Engineer: The target is a Bacterial toxin 50 domain-containing protein from Staphylococcus, possibly just one domain of it: MKGKQTPSYTLLKNDELNKMLNQKFGTGRLIIENERKWKNKEIINFGQIIGKYYIDGKFIETKWGTVHYSKTGSHIIPNGKEGK

The starting binder is a nanobody: QVQLVESGGGVVQPGRSLRLSCAASGSIFRLNGAGWYRQAPGKQRELVASINFNTGSTNYADSVKGRFTISRDNSKNTMYLQMNSLKPEDTAVYYCYAFVNYSGGPYLGFLNLYWGQGTQVTVSS

A model of the two together, with the target as the first chain:
């Protein structure tokens, strides 16, 4: 039985990630529920390796991340292609 | 604070064109991203086209590439979707959306996402 998934992590410093997010924000796929309810998340292909995500016992490098927008800031969770 | 008003929907025959408009009004500090989604009955909503107001870059769903063009006017508070060579598969309610950034600082702190009410596009004989 699989336990809890190990959290993904970024390989870049926050300043670099913020710079890329400022350039890429709004170009990805918005996560929307019930036709129009934006869930404050956006899946972006950043075009360069930004971190690793964990799947099937391995950490895998990725260019993809899900951006979580909040009132106090935004953070990027690396994941597989198209948010997998 | 911001309202998006769509117009230009209607009923047309296959192969014809329509132009949708989305006008933004209200307290707008800065538009960042905007675009169009659509939803047909029984289908999940899908991104049709988006534009980054800062870079001018556009993005299109594969199903509409080469037929649809998103653009903005000189005021930069109105955007358009030119829909050419319409097919029955394009029948859907089209919703415009826009991000308005109220944070003028060096980081993304606050984004407000606004949606239009939707406009029906029907492509049938």
């Amino acid at each position: 039985m699989k336990g809890k998934q190990t959290p993904s992590y970024t390989l870049l410093k926050n300043d670099e990630l913020n710079k890329m997010l400022n350039q890429k924000f709004g170009t990805g796929r918005l996560i929307i529920e019930n036709e129009r309810k934006w869930k404050n998340k956006e899946i972006i292909n950043f075009g360069q390796i930004i971190g690793k995500y964990y799947i099937d016992g391995k950490f895998i490098e990725t260019k993809w991340g899900t951006v979580h927008y909040s009132k106090t800031g935004s953070h990027i969770i690396p994941n597989g292609k198209e948010g997998k | 604070q911001v309202q998006l008003v769509e117009s230009g929907g209607g009923v047309v025959q296959p192969g014809r064109s329509l132009r949708l408009s989305c006008a933004a009004s209200g307290s707008i500090f800065r538009l960042n991203g905007a675009g169009w989604y659509r939803q047909a009955p029984g289908k999940q909503r899908e991104l049709v086209a988006s534009i980054n107001f800062n870079t001018g870059s556009t993005n299109y769903a594969d199903s509409v590439k080469g037929r649809f063009t998103i653009s903005r006017d000189n005021s930069k508070n109105t955007m358009y979707l030119q829909m050419n060579s319409l097919k029955p598969e394009d029948t859907a309610v089209y919703y415009c959306y826009a991000f308005v950034n109220y944070s003028g600082g060096p980081y993304l702190g606050f984004l407000n996402l606004y949606w239009g009410q939707g406009t029906q596009v029907t492509v049938s004989s």

How does it sit?

Analyst: Numbering runs sequentially along each chain, without an antibody scheme. The binder's Asn32 in CDR1 and Phe99, Leu108 and Leu111 in CDR3 gather around target Phe25. Its Tyr37 and Tyr97 meet target Leu30, while Arg45, Leu113 and Trp115 cover the target's Ile32, Glu35 and Trp38. All structures and binding changes here are computed predictions, not measurements.

Engineer: What does the first step, Asn32Tyr with Asn52Leu, do?

Analyst: It ranks lower. Binder Asn32 originally rests against target Phe25, and Asn52 in CDR2 grazes target Gln23 and Phe25. The variant has no reliable pose, so neither mutation can be singled out.

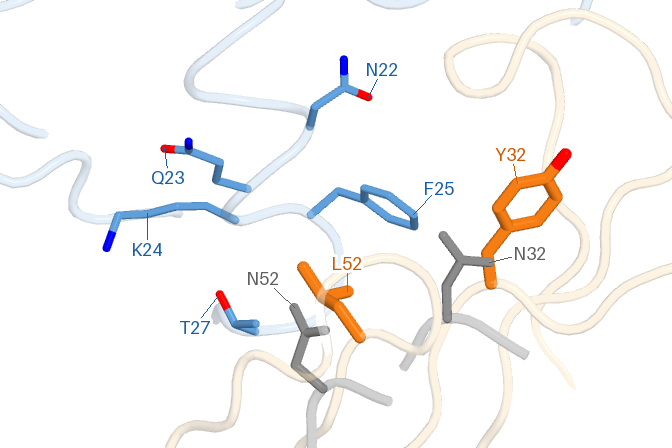
Asn32Tyr and Asn52Leu near target Gln23 and Phe25, with old side chains gray, new ones orange and target residues blue. In every panel, a dashed line is a polar contact in that particular model; some don't hold up in repeat predictions, and the text doesn't count them.

Engineer: And Phe99Val in CDR3?

Analyst: That is predicted to weaken binding, and the placement becomes uncertain. Valine probably cannot replace the broad ring that phenylalanine lays against target Phe25.

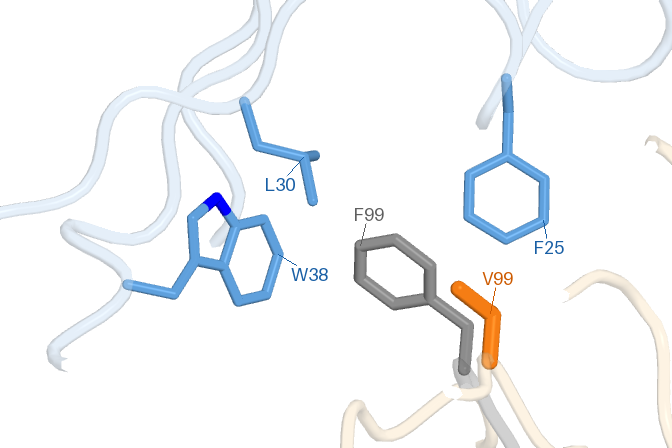
Phe99Val laid onto the earlier pose, with target Phe25, Leu30 and Trp38.

Engineer: What about Asn32Lys with Tyr97Leu?

Analyst: The pair is predicted to be tolerated. Lys32 still touches target Phe25, Leu97 keeps the hydrophobic contact with target Leu30, and binder Leu113 picks up target Tyr69. With no clear gain, the parent sequence stays.

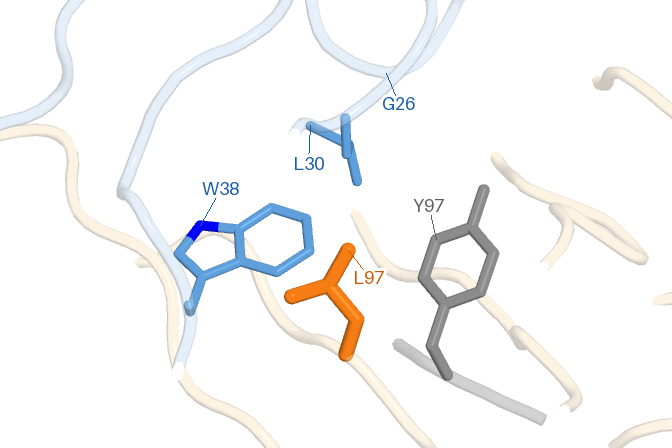
Tyr97Leu with target Gly26, Leu30 and Trp38.

Engineer: Gly33Tyr together with Leu108His?

Analyst: The modelled interface deteriorates. In the parent, Gly33 in CDR1 skims target Phe25, and Leu108 lies against target Leu21 and Phe25. No dependable pose emerges afterwards. Crowding by tyrosine is plausible, but histidine's share is unknown.

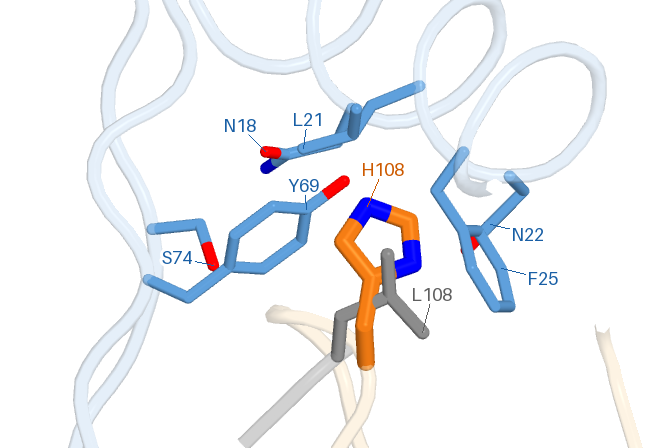
Leu108His with target Leu21, Phe25 and Tyr69.

Engineer: How does Leu108Trp fare?

Analyst: It ranks about level. The larger ring retains target Leu21 and Phe25 and reaches Asn22, Tyr69 and Ser74. The pose shifts, giving binder Gln39 and Asn52 hydrogen bonds while Arg45 leaves target Ile32. Broader contact brings no clear benefit, so leucine stays.

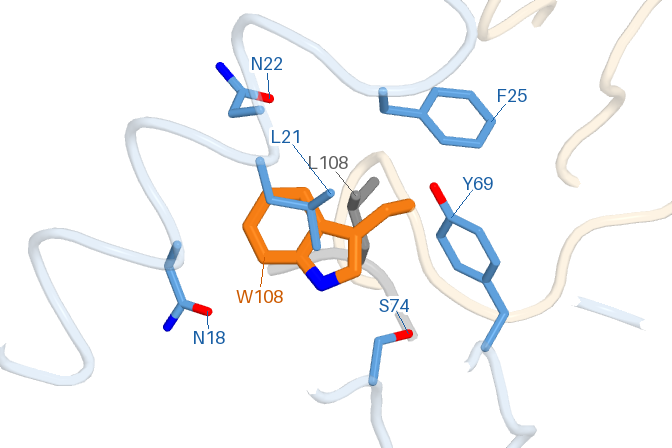
Leu108Trp with target Leu21, Asn22, Phe25, Tyr69 and Ser74.

Engineer: Asn52Lys with Phe99Ile?

Analyst: These are expected to reduce affinity, and the pose is unresolved. Both original residues border target Phe25. Losing the binder's ring at 99 would fit the valine result, although the lysine could also contribute.

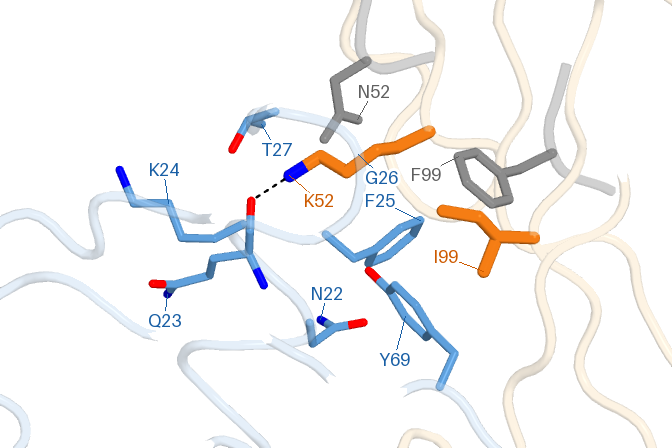
Phe99Ile and Asn52Lys near target Gln23, Phe25 and Gly26.

Engineer: What happens with Asn32Asp and Leu108Glu?

Analyst: The ranking hardly moves, and the parent stands. Asp32 stays against target Phe25, whereas Glu108 gives up leucine's contacts and finds no lasting partner. That suggests the leucine is dispensable here.

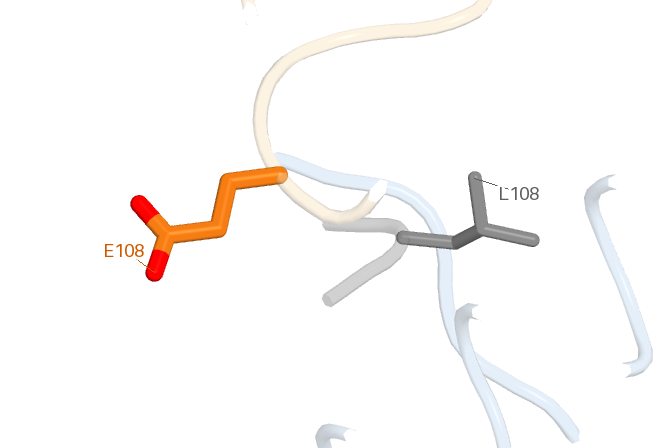
Leu108Glu, with the old binder laid onto the new pose and no target residue close enough to draw.

Engineer: And Ser50Ala with Gly109Lys?

Analyst: The modelled interface improves, making this the parent sequence. In CDR2, Ser50 only brushed target Gly26, while Ala50 nestles against Thr27. In CDR3, Lys109 turns a glancing contact into packing with target Thr72 and Gly73. Binder Gln39, Asn52 and Asn54 gain hydrogen bonds to target Glu35 and the Phe25 and Asn22 backbones, respectively, though Arg45 loses target Ile32. The credit cannot be divided between the mutations.

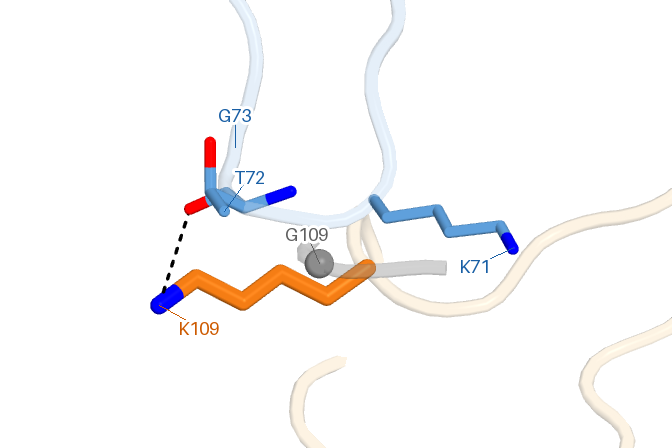
Gly109Lys with target Lys71, Thr72 and Gly73.

Engineer: What does Ser57Phe do in CDR2?

Analyst: It is predicted to strengthen binding and is carried forward. Serine scarcely reaches target Gln23 and Thr27, but phenylalanine lies against Lys24 and Thr27. Its ring probably covers the lysine's hydrocarbon stem and the threonine's methyl group, nonpolar surfaces on otherwise polar residues.

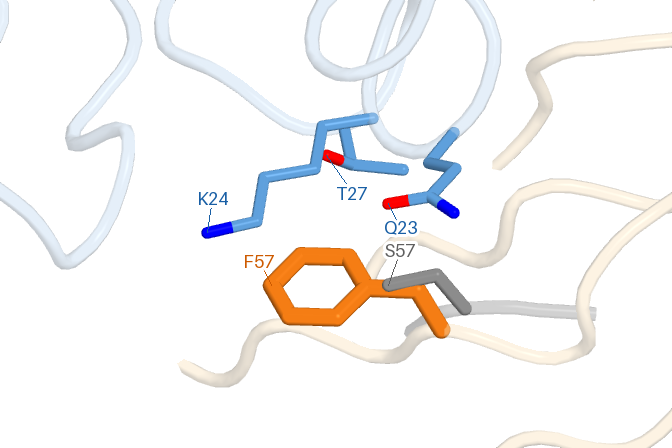
Ser57Phe with target Gln23, Lys24 and Thr27.

Engineer: And nearby Thr55Ser?

Analyst: It ranks higher and joins the parent sequence. Both residues touch target Gln23 and hydrogen-bond to its backbone, so the contacts don't explain the gain. Dropping a methyl group may let the binder's loop settle more easily.

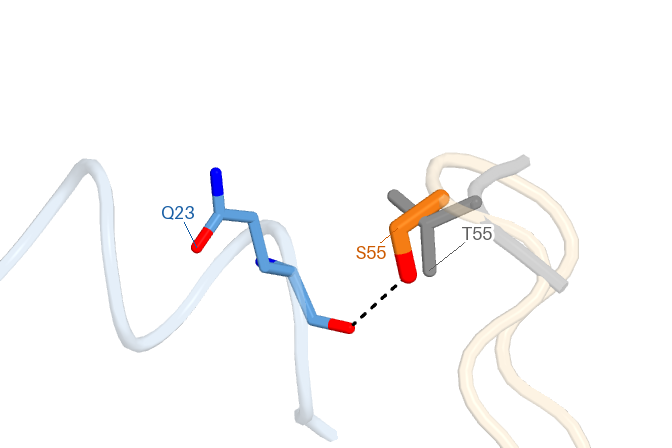
Thr55Ser with target Gln23.

Engineer: How about Phe110Val in CDR3?

Analyst: It is predicted to be tolerated, but isn't kept. Valine loses the ring's contact with target Lys71, and binder Asn54 loses a hydrogen bond to target Asn22. Neither seems essential.

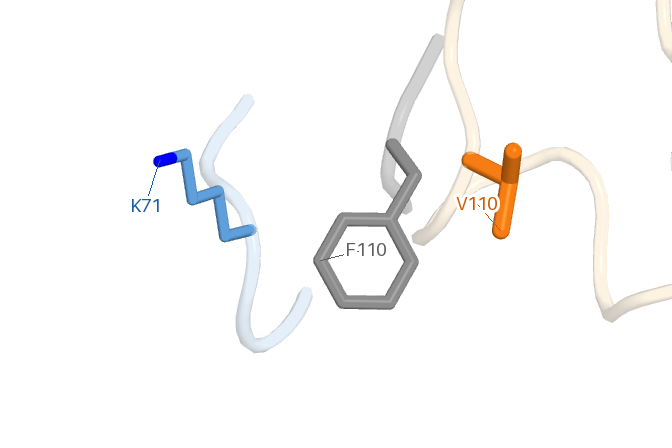
Phe110Val with target Lys71.

Engineer: What about Tyr97Leu, alone this time?

Analyst: It ranks far lower. In this parent, Tyr97 both touches target Leu30 and hydrogen-bonds to the Gly26 backbone. Leucine cannot make that bond, and meets target Trp38 in a different pose. Tyrosine lacked the bond in the starting design, which may explain why the earlier swap, alongside Asn32Lys, was tolerated.

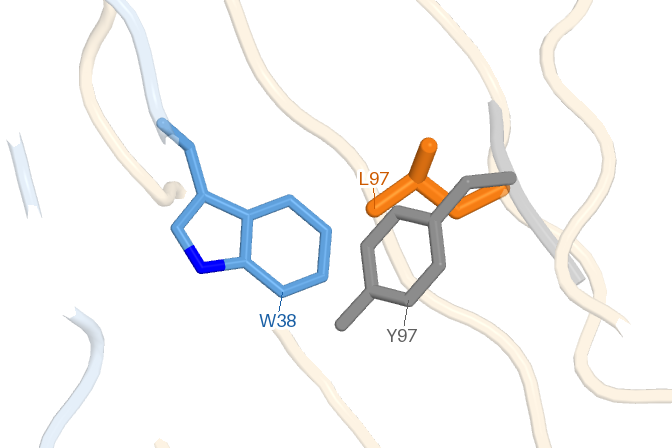
Tyr97Leu with target Trp38, the old binder laid onto the new pose.

Engineer: Phe57Trp with Leu108Tyr?

Analyst: Predicted affinity is about unchanged, so neither is adopted. Trp57 covers target Lys24 and Thr27 as phenylalanine does. Tyr108 trades target Leu21, Phe25 and Tyr69 for Thr72 and Gly73. Binder Trp115 gains target Arg36, but Lys109 loses target Thr72 and Asn54 its bonds to target Asn22.

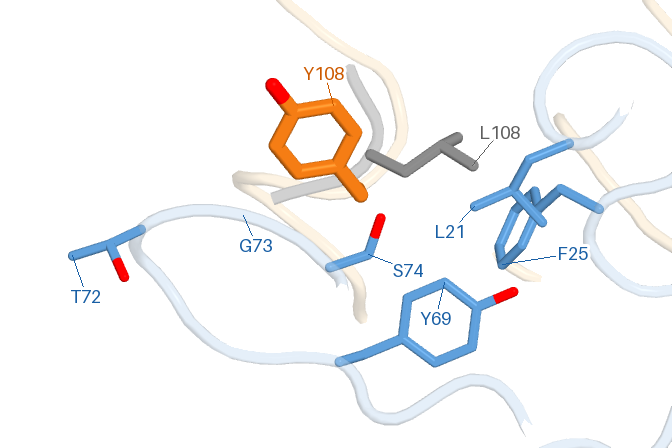
Leu108Tyr with target Leu21, Phe25, Tyr69, Thr72 and Gly73.

Engineer: And Phe110Tyr?

Analyst: The modelled interface holds roughly steady, and phenylalanine stays. Tyrosine makes only faint contact with target Lys71, again suggesting that this packing matters little.

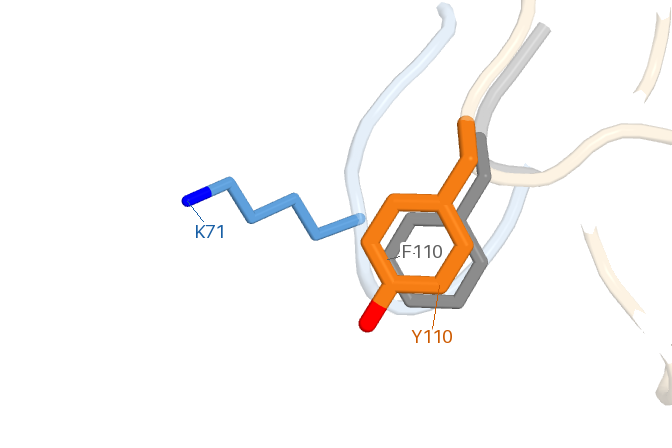
Phe110Tyr with target Lys71.

Engineer: What comes of Asn59Tyr with Tyr97Met?

Analyst: The pair is predicted to be severely damaging. Asn59 in CDR2 loses its hydrogen bond to the target's Thr27 backbone, and Tyr97 its bond to the Gly26 backbone. In a changed pose, Tyr59 meets target Leu30 and Met97 meets target Trp38. This echoes Tyr97Leu, so the cost of replacing Asn59 remains unclear.

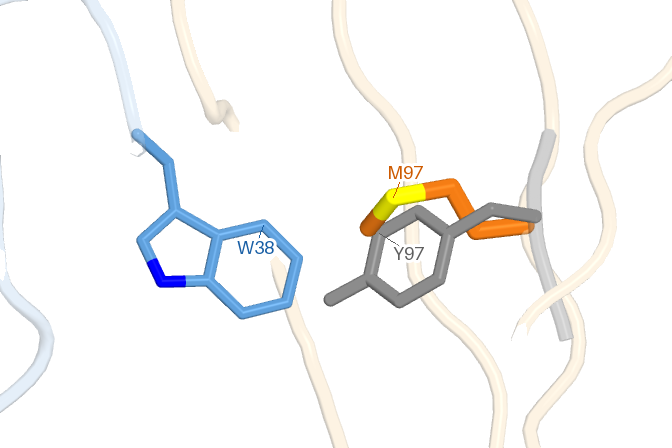
Tyr97Met with target Trp38, the old binder laid onto the new pose.

Engineer: Asn54Thr, in CDR2?

Analyst: It ranks much the same and is left out. Asparagine hydrogen-bonds to target Asn22, including its backbone, while threonine makes no stable contact. Water may readily replace such bonds.

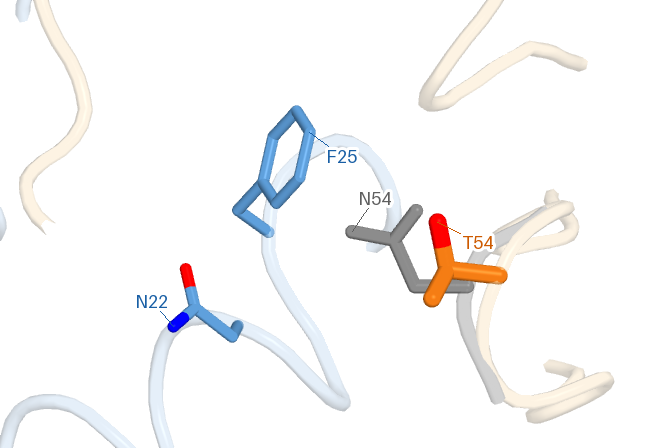
Asn54Thr with target Asn22 and Phe25.

Engineer: What about Ala50Thr?

Analyst: It is expected to reduce affinity sharply. Both residues touch target Thr27, so the contacts alone don't explain it. Since serine fits in the starting design and alanine fits here, threonine's branched side chain may be too bulky.

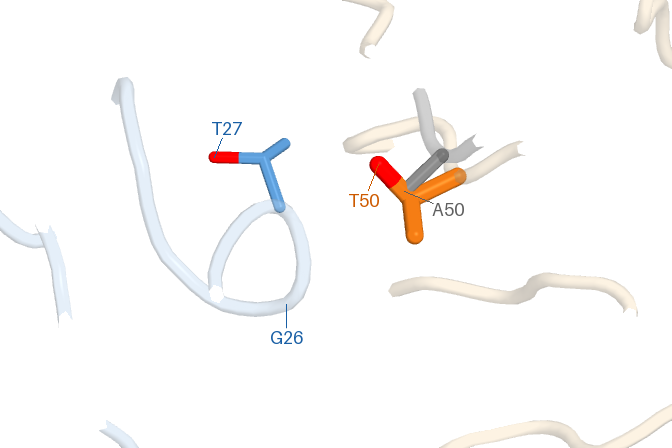
Ala50Thr with target Gly26 and Thr27.

Engineer: And Leu108Pro with Lys109Gly?

Analyst: Together they are predicted to be advantageous and are kept. Pro108 retains target Leu21 and Phe25, exchanges Tyr69 for Asn22, and bonds through its backbone to target Ser74. Restoring glycine gives up lysine's packing with target Lys71 and Thr72. Binder Phe110 gains a backbone-to-backbone hydrogen bond with target Ser70, and Phe99 and Asn101 gain contact with target Phe25, while Arg45, Asn52 and Asn54 each lose a bond to the target backbone. Rigid proline beside flexible glycine may reshape CDR3 favorably, but their effects aren't separated.

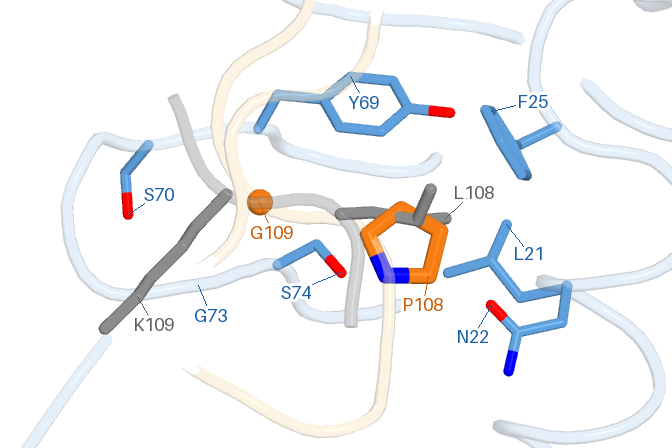
Leu108Pro and Lys109Gly with target Leu21, Asn22, Phe25, Ser70 and Ser74.

Engineer: Which design is best overall?

Analyst: This latest one, carrying Ser50Ala, Thr55Ser, Ser57Phe and Leu108Pro. It ranks far higher than the start, with a confidently predicted interface. Its sequence is: QVQLVESGGGVVQPGRSLRLSCAASGSIFRLNGAGWYRQAPGKQRELVAAINFNSGFTNYADSVKGRFTISRDNSKNTMYLQMNSLKPEDTAVYYCYAFVNYSGGPYPGFLNLYWGQGTQVTVSS

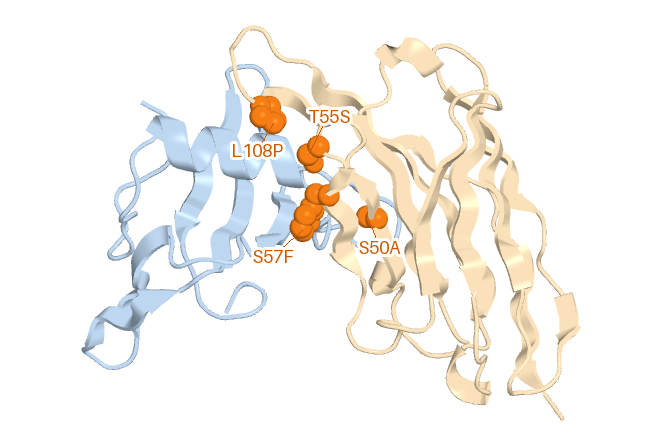
The final complex, with the target pale blue, the binder pale orange and side chains that differ from the start as orange spheres.

Engineer: So what does this target want from a binder?

Analyst: The predictions favor surrounding target Phe25 and Leu30 with nonpolar surface while hydrogen-bonding to the nearby backbone. On the binder, that means aromatic Phe99 against Phe25, Tyr97 reaching Gly26, and Tyr37 at Leu30, though Tyr37 is never varied. CDR2 does best with small Ala50, Ser55 at target Gln23, and an aromatic at 57 over target Lys24 and Thr27. In CDR3, the Pro108 and Gly109 pairing is favored.

The predictions disfavor threonine at binder position 50, aliphatic replacements for Phe99, and losing Tyr97 once its hydrogen bond forms. Bulkier residues at 33 and 52 are suspect, though only seen in pairs. Positions 54 and 110 look forgiving, and simply enlarging 108 offers no predicted gain.